Editing a nanobody against 2,4-dihydroxyhept-2-ene-1,7-dioic acid aldolase

The target is a protein from Alphaproteobacteria annotated as 2,4-dihydroxyhept-2-ene-1,7-dioic acid aldolase, possibly a single domain of it. The binder is a nanobody. All structures and binding outcomes here are predictions, with no experimental measurements behind them.

Target sequence: MKISESRVETQNAGRYLAQLCKHFAHKLPVELDDTVGSIAFSIGICRLEAQPAALLMRCESPDAAALDQLQTVIADHVARFGWREAPEIVWRSR

Starting nanobody: QVQLQESGGGLVQPGGSLRLSCAASGTTRTLAYMGWYRQAPGKERELVASIGIGDYIYYAESVEGRFTISRDNVKNTLYLQMNSLKPEDTAMYYCRDNFRDSWGQGTQVTVSS

Backbone model:
């Protein structure tokens, strides 16, 4: 699997985690356990952890094109949920 | 907890075929994103094939055209049909539930003359 990670500095990590998981649970497999969540997409898996000062995000996809698509989907949703805060999202390949 | 058990490995001649199975138990949930991995002696474990939501399928370049991944959601079983086997395919083969990050114990495939 190709892997990309992001640490989003925010005091709202718990809210973003809950909103992401609730939003996607309508059509996709989602697991949420306290501060840790996972969402399965056709193109990969997004794993999330809410910390007091950060949202940790990890995208795993079988190839680079799928990984890029998944990163875009997740970042777009965090940006929408965080429109007032406008958190900075930067991805790092592993 | 999901528990995964591989089977179908063995000794086979070059050019032969094997079908691996991975039975999942301990869950009532759909197996959403599954994969076959392999590890040859002295090498890192590598992704061989995966099947995700909507039957999105990936194959490593080294096995494309020779291996076929499939699943039976009624039996909660993942399959790997391996055709035209080569000595380079010799490895321990592992089933993984990628979504839950759960691994089977592995099944040995040995391709030798």
């Amino acid at each position: 699997m190709k892997i990309s990670e992001s640490r989003v500095e925010t005091q709202n990590a718990g809210r973003y985690l809950a909103q992401l998981c609730k939003h996607f649970a309508h059509k996709l497999p989602v697991e949420l356990d306290d501060t840790v969540g996972s969402i399965a997409f056709s193109i990969g898996i997004c794993r999330l952890e809410a910390q007091p000062a950060a949202l940790l995000m990890r995208c795993e996809s079988p190839d680079a094109a799928a990984l890029d698509q998944l990163q875009t989907v997740i970042a777009d949703h965090v940006a929408r949920f965080g429109w007032r805060e406008a958190p900075e999202i930067v991805w790092r390949s592993r | 907890q999901v528990q995964l058990q591989e089977s179908g490995g063995g000794l086979v001649q070059p050019g032969g075929s094997l079908r691996l199975s991975c039975a999942a138990s301990g869950t009532t949930r759909t197996l959403a994103y599954m994969g076959w991995y392999r590890q040859a002696p002295g090498k890192e474990r590598e992704l061989v094939a995966s099947i995700g939501i909507g039957d999105y399928i990936y194959y490593a370049e080294s096995v494309e055209g020779r291996f076929t991944i499939s699943r039976d959601n009624v039996k909660n079983t993942l399959y790997l049909q391996m055709n035209s086997l080569k000595p380079e395919d010799t490895a321990m083969y592992y089933c993984r539930d990628n979504f839950r990050d759960s691994w089977g114990q592995g099944t040995q495939v040995t391709v030798s003359s």

The site on the target combines strand residues (Val30, Glu31, Ser38 to Ala40, Ile45, Arg47) with loop residues (Met1, Leu28, Pro29, Phe41 to Gly44, Pro62, Asp63). Numbering runs sequentially along each chain and follows no antibody scheme. Each step edits one binder residue in the running best, initially the starting nanobody.

Step 1. Tyr58→Leu replaces a CDR2 ring that rests against the target's Pro62. Per the model, binding moves sharply downward, and the starting design stays. The variant cannot be placed reliably, so there are no new contacts to inspect. Aromatic faces pair well with proline rings, and leucine probably imitates that pairing poorly.

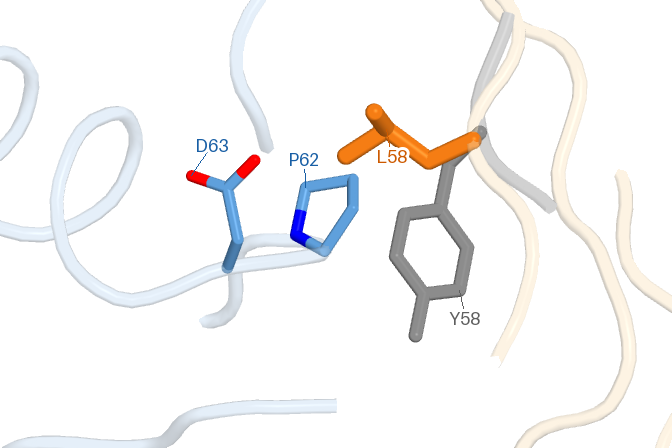
Tyr58→Leu beside target Pro62 and Asp63, with the old side chain gray, the new one orange and target residues blue. Here and below, any dashes link polar atoms that lie close in one sampled model; a bond that most other predictions lack is treated as absent in the text.

Step 2. Ile53→Val shortens a CDR2 side chain touching the target's Pro29, Ala40, Phe41 and Ser42. Predicted effect on affinity: beneficial, and this becomes the running best. Valine keeps the first three contacts and gives up Ser42, whose backbone now forms a hydrogen bond with the binder's Tyr33. Removing one carbon may let the loop settle more comfortably.

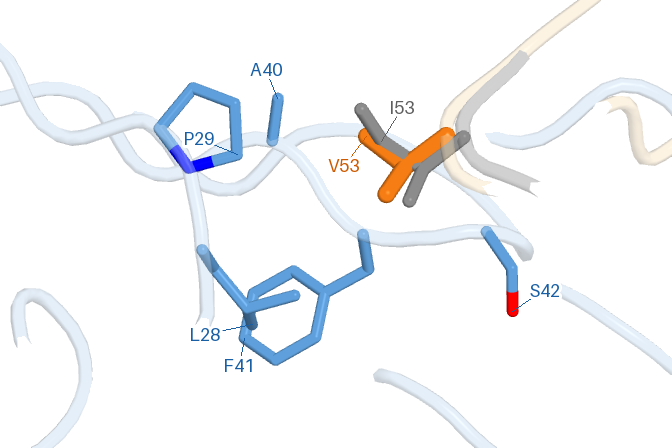
Ile53→Val with target Pro29, Ala40, Phe41 and Ser42.

Step 3. Tyr33→Phe removes the hydroxyl from a CDR1 residue that contacts the target's Met1, Gly44 and Ile45 and hydrogen-bonds to the Ser42 backbone. Modelled affinity for the target: improved, so the edit is carried forward. The ring loses that bond but keeps its other contacts and adds Ile43. The binder's Val53 also gains a backbone-to-backbone hydrogen bond with target Phe41. A wholly nonpolar ring seems to suit this greasy patch better.

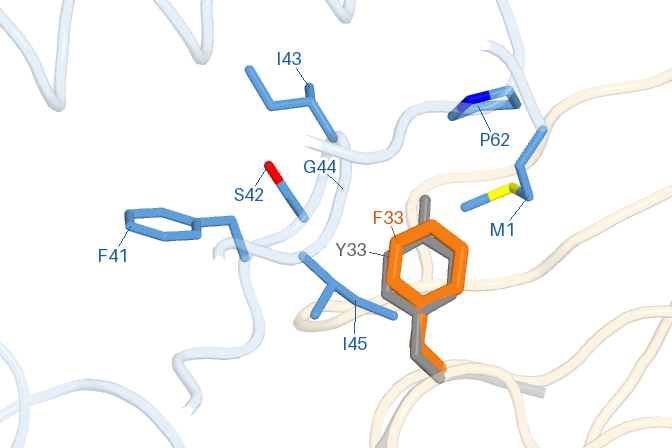
Tyr33→Phe with target Met1 and the stretch from Phe41 to Ile45.

Step 4. Val53→Leu enlarges the residue that touches the target's Pro29 and Ala40 and bonds to the Phe41 backbone. Computed binding falls far below the running best, and valine stays. No dependable complex emerges. Leucine branches farther from the backbone than valine and may put bulk where there is little room.

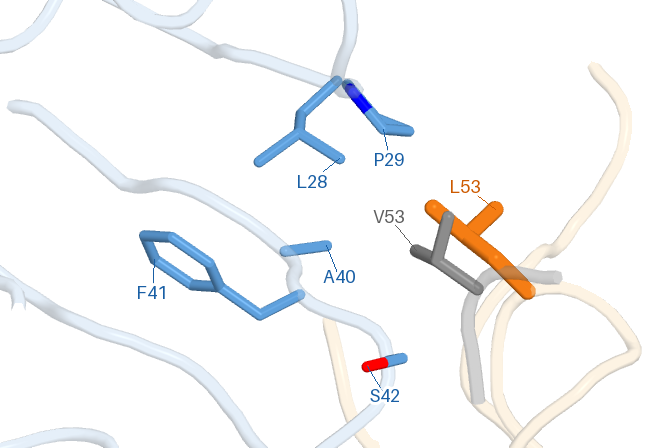
Val53→Leu, overlaid on the earlier design's pose, with target Pro29, Ala40 and Phe41.

Step 5. Phe99→Ile changes a CDR3 residue that spans the target's Pro29, Glu31, Ser38, Ile39, Ala40 and Ile45, with a backbone hydrogen bond to Arg47. Expected effect on affinity: strongly detrimental, and the edit is dropped. Isoleucine retains only Ala40, Ile45 and the Arg47 bond. Binder Phe33 loses target Ile43, and binder Val53 loses its bond to Phe41. A new salt bridge from binder Arg96 to target Glu60 apparently cannot replace the ring's broad coverage.

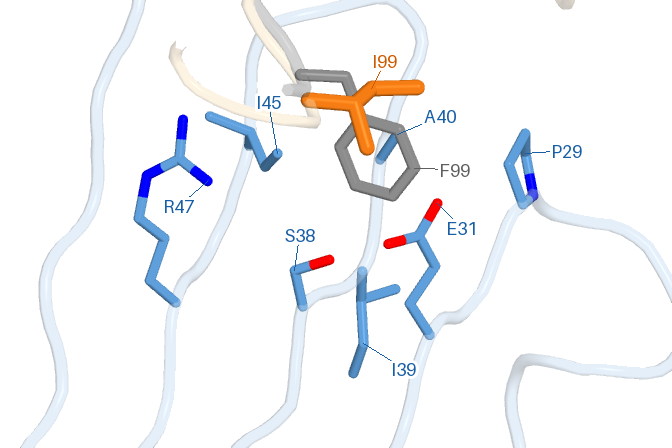
Phe99→Ile with target Pro29, Glu31, Ser38 to Ala40, Ile45 and Arg47.

Step 6. Phe33→Leu swaps out the ring lying against the target's Met1, Ile43, Gly44 and Ile45. Predicted affinity: greatly reduced, so phenylalanine remains. The model finds no convincing placement. Leucine is also nonpolar, which suggests that the ring's size and flatness matter.

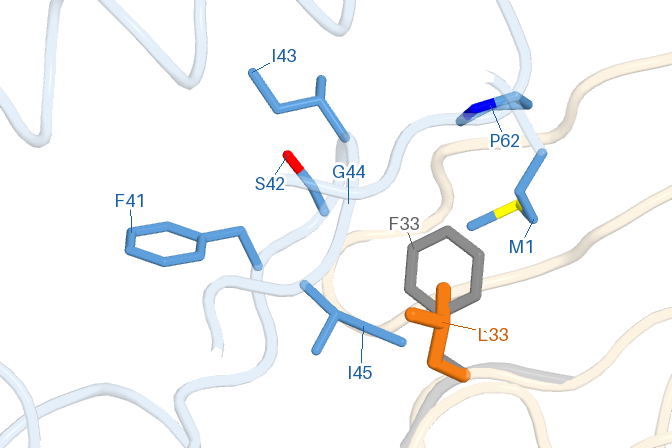
Phe33→Leu, overlaid on the earlier design's pose, with target Met1 and Ile43 to Ile45.

Step 7. Val53→Ile restores the original residue, now alongside binder Phe33, where valine contacts the target's Pro29, Ala40 and Phe41. Per the model, binding moves steeply downward, and the running best holds. Isoleucine reaches Ser42 again, but the backbone bond to Phe41 disappears. The extra carbon plausibly holds the two backbones apart.

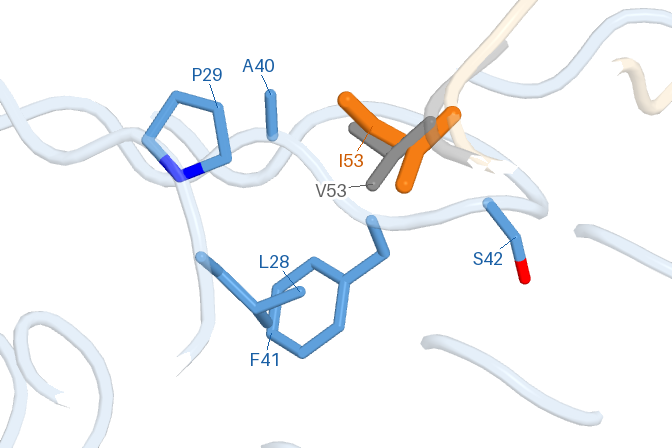
Val53→Ile with target Pro29, Ala40, Phe41 and Ser42.

Step 8. Gly52→Trp puts the largest side chain at a CDR2 position that only grazes the target's Phe41 and Ser42. Computed effect on affinity: severely detrimental, and glycine is kept. The variant has no trustworthy binding position. Glycine's light contact need not signal an empty pocket, since the backbone may lie too close to the target to admit a side chain.

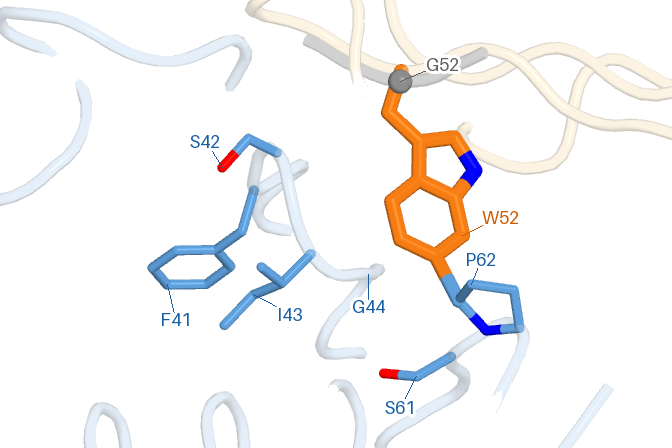
Gly52→Trp with target Phe41 to Gly44, Ser61 and Pro62.

Step 9. Ala32→Asn alters a small CDR1 residue resting on the target's Pro29. Expected affinity: much reduced, and the edit is discarded. The predicted complex is too uncertain to read. A larger, polar amide may fit badly against proline's nonpolar ring, though this edit cannot separate size from polarity.

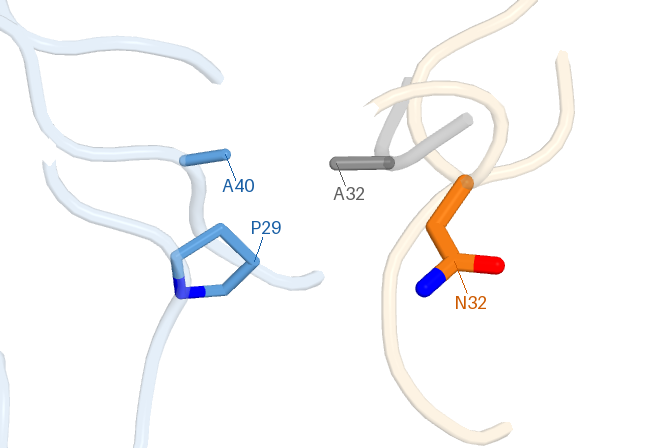
Ala32→Asn, overlaid on the earlier design's pose, with target Pro29 and Ala40.

Step 10. Tyr58→Ile replaces a ring that in the running best touches both Pro62 and Asp63 of the target. Modelled binding moves downward, so tyrosine stays. Isoleucine keeps Pro62, which binder Phe33 now also touches, but loses Asp63. Together with the leucine result, this suggests that branched aliphatic side chains lack the reach or flat face that serves this loop.

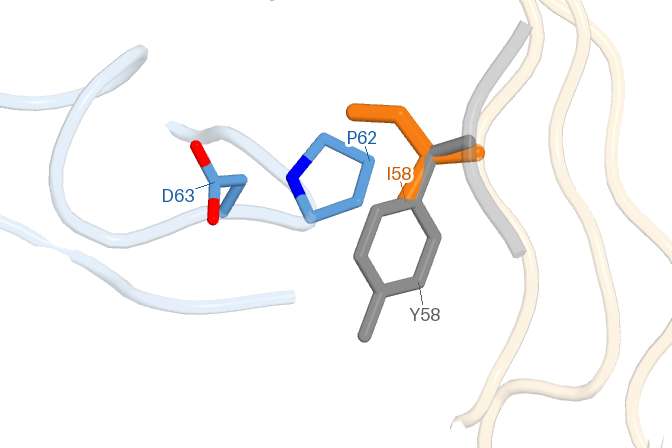
Tyr58→Ile with target Pro62 and Asp63.

Step 11. Phe33→Gly removes the side chain covering the target's Met1 and Ile43 to Ile45. Predicted effect on affinity: heavily detrimental, leaving the running best in place. No reliable arrangement of the two proteins is found. Glycine presumably leaves the nonpolar patch uncovered and may also loosen CDR1.

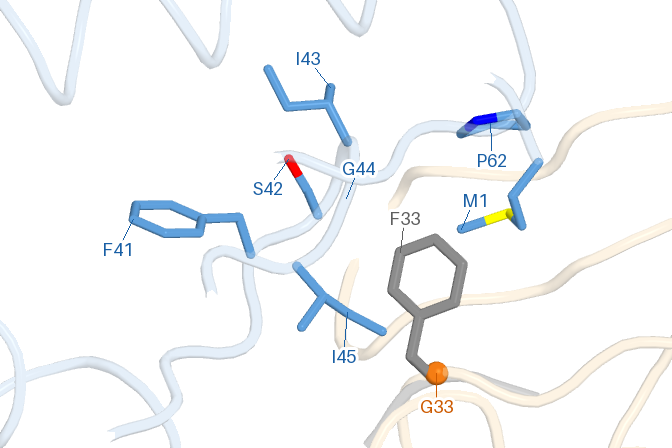
Phe33→Gly, overlaid on the earlier design's pose, with target Met1 and Ile43 to Ile45.

Step 12. Val53→Ala trims the side chain that meets the target's Pro29, Ala40 and Phe41. Computed affinity: reduced, and valine is retained. Alanine preserves the Phe41 contact and backbone bond but no longer reaches Pro29 or Ala40. The position appears to have a narrow size window, with alanine underfilling it and isoleucine and leucine crowding it.

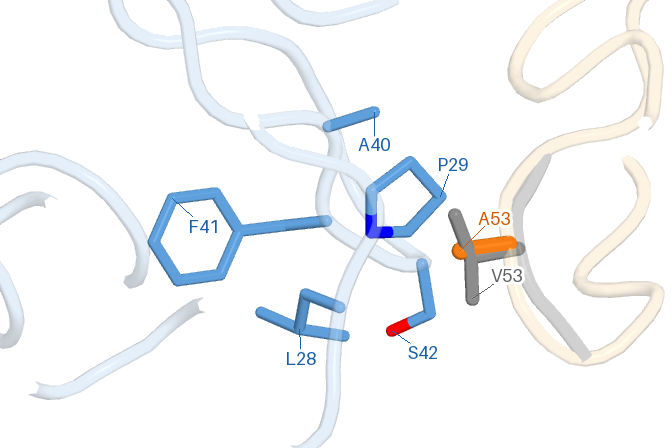
Val53→Ala with target Pro29, Ala40 and Phe41.

Step 13. Gly52→Thr adds a small polar side chain where glycine brushes the target's Phe41 and Ser42. Per the model, binding moves far downward, and the edit is set aside. Threonine touches target Ser42 and Pro62 and hydrogen-bonds to the Ser42 backbone, but the nanobody shifts. Binder Phe33 loses Ile43, binder Leu47 loses Pro62, and binder Val53 loses its bond to Phe41. Even modest bulk seems to displace the surrounding interface.

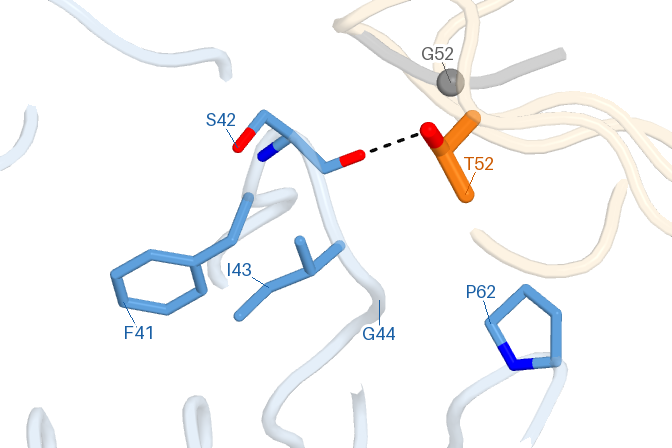
Gly52→Thr with target Phe41 to Gly44 and Pro62.

Step 14. Phe99→Leu replaces the ring stretching across the target's Pro29, Glu31, Ser38 to Ala40 and Ile45. Expected effect on affinity: strongly detrimental, so the ring stays. Leucine keeps Glu31, Ser38, Ile45 and the backbone bond to Arg47. Elsewhere, binder Val53 reaches Ser42, Tyr56 hydrogen-bonds to Asp63 and Arg96 forms a salt bridge with Glu60. However, binder Phe33 loses Ile43, Tyr58 loses Asp63 and Val53 loses its Phe41 bond. As with isoleucine, a smaller residue here seems to unsettle the other loops.

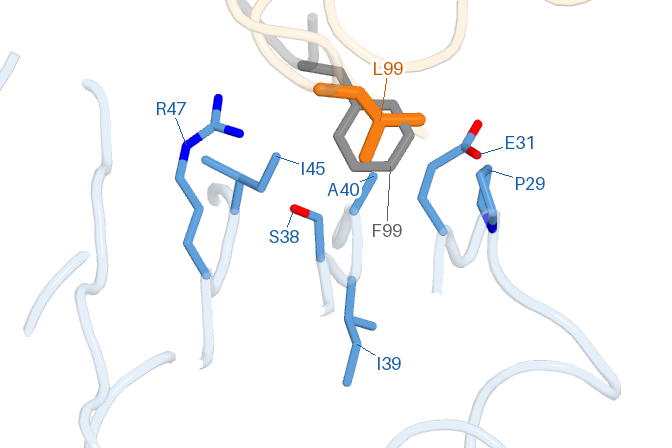
Phe99→Leu with target Pro29, Glu31, Ser38 to Ala40, Ile45 and Arg47.

Step 15. Arg100→Lys changes the CDR3 residue that forms a salt bridge with the target's Glu31. Predicted affinity: improved, and the variant becomes the running best. Lysine keeps the salt bridge and also lies snugly against Glu31. Its slimmer end may let the side chain approach more closely while preserving the charge pair.

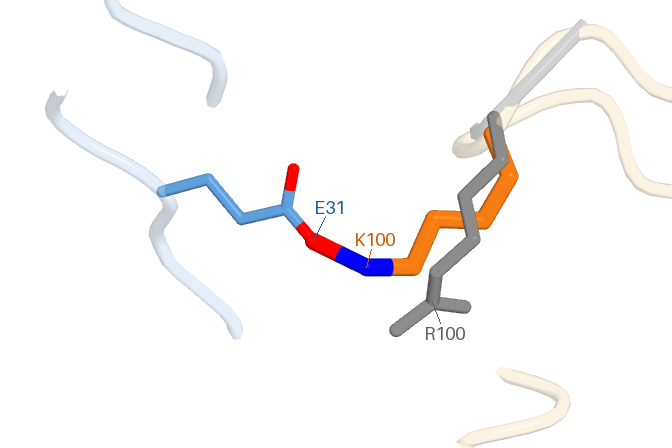
Arg100→Lys with target Glu31.

Step 16. Phe33→Met puts a flexible chain in place of the ring on the target's Met1 and Ile43 to Ile45. Modelled binding drops far below the running best, and the edit is not kept. The model cannot settle on a complex. With leucine and glycine faring similarly, this patch probably needs a rigid aromatic face.

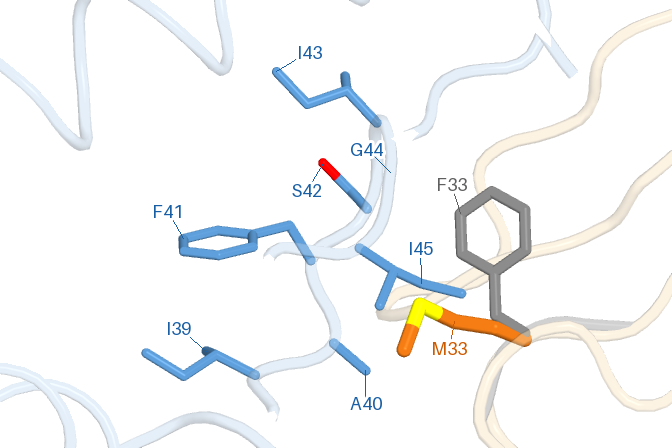
Phe33→Met, overlaid on the earlier design's pose, with target Ile39 to Ile45.

Step 17. Val53→Ile is tried with binder Lys100 present, valine still touching the target's Pro29 and Ala40 and bonding to Phe41. Computed effect on affinity: detrimental, and valine stays. Isoleucine again gains Ser42 and loses the backbone bond, consistent with crowding. The predicted loss is milder than in step 7, a difference the contacts do not explain.

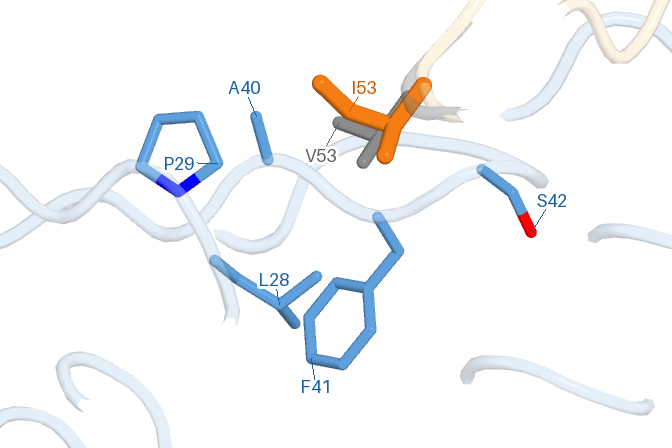
Val53→Ile with target Pro29, Ala40, Phe41 and Ser42.

Step 18. Asn98→Asp adds a negative charge to a CDR3 residue whose backbone hydrogen-bonds to the target's Arg47. Expected affinity: greatly reduced, so asparagine remains. No credible placement results. The old contact does not explain this, since aspartate has the same backbone and might be expected to suit arginine. The charge may be costly to bury, or the amide may help shape the loop.

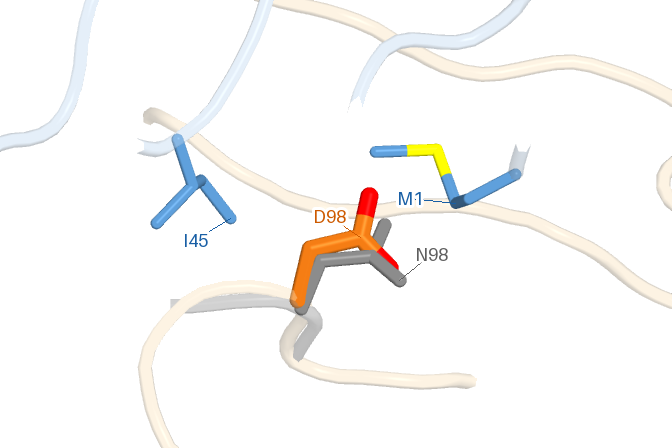
Asn98→Asp, overlaid on the earlier design's pose, with target Met1 and Ile45.

Step 19. Lys100→Leu removes the charge from the residue that lies against the target's Glu31 and forms a salt bridge with it. Per the model, binding moves sharply downward, and lysine is kept. The variant's position on the target is unresolved. Leucine cannot pair with a carboxylate as arginine and lysine do, so positive charge is probably what this position needs.

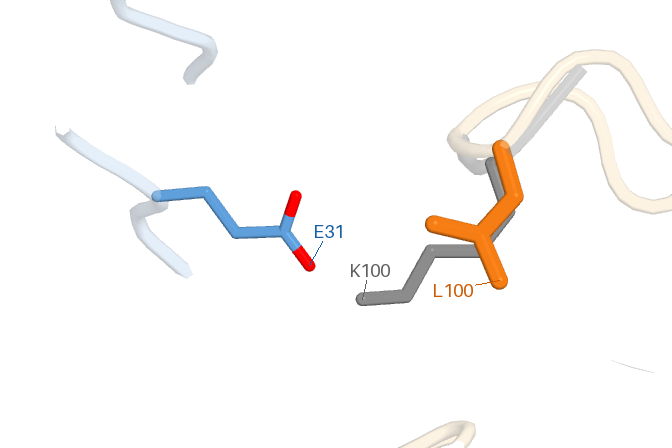
Lys100→Leu, overlaid on the earlier design's pose, with target Glu31.

The overall best is the design from step 15, carrying Tyr33→Phe, Ile53→Val and Arg100→Lys. It is predicted to bind far better than the starting nanobody, and its interface is modelled with confidence.

Final nanobody: QVQLQESGGGLVQPGGSLRLSCAASGTTRTLAFMGWYRQAPGKERELVASIGVGDYIYYAESVEGRFTISRDNVKNTLYLQMNSLKPEDTAMYYCRDNFKDSWGQGTQVTVSS

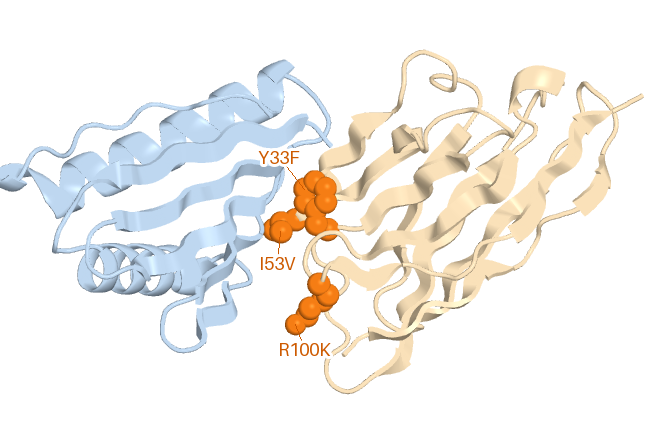
The final complex, with the target pale blue, the binder pale orange and side chains that differ from the start shown as orange spheres.

The predictions favor a binder with three aromatic anchors. Phe99 covers the target surface from Pro29 and Glu31 across Ser38 to Ala40 and Ile45, Phe33 covers Met1 and Ile43 to Ile45, and Tyr58 meets Pro62 and Asp63. Every nonaromatic replacement tried at these positions lowers predicted binding, and at 33 the ring does better without a hydroxyl.

Around these anchors, the model favors small binder residues: alanine at 32 against the target's Pro29, glycine at 52, and valine at 53, which reaches Pro29 and Ala40 while allowing the backbone bond to Phe41. It also favors neutral asparagine at 98 and a positive charge at 100 facing Glu31, preferably lysine. Binder Leu47 and Tyr56 contribute contacts too, but their preferences are untested.

The changes to avoid, on these predictions, are loss of the rings, added bulk at 32, 52 or 53, trimming 53 to alanine, aspartate at 98 and an uncharged residue at 100. A new hydrogen bond or salt bridge is not expected to help when it comes at the cost of the surrounding fit.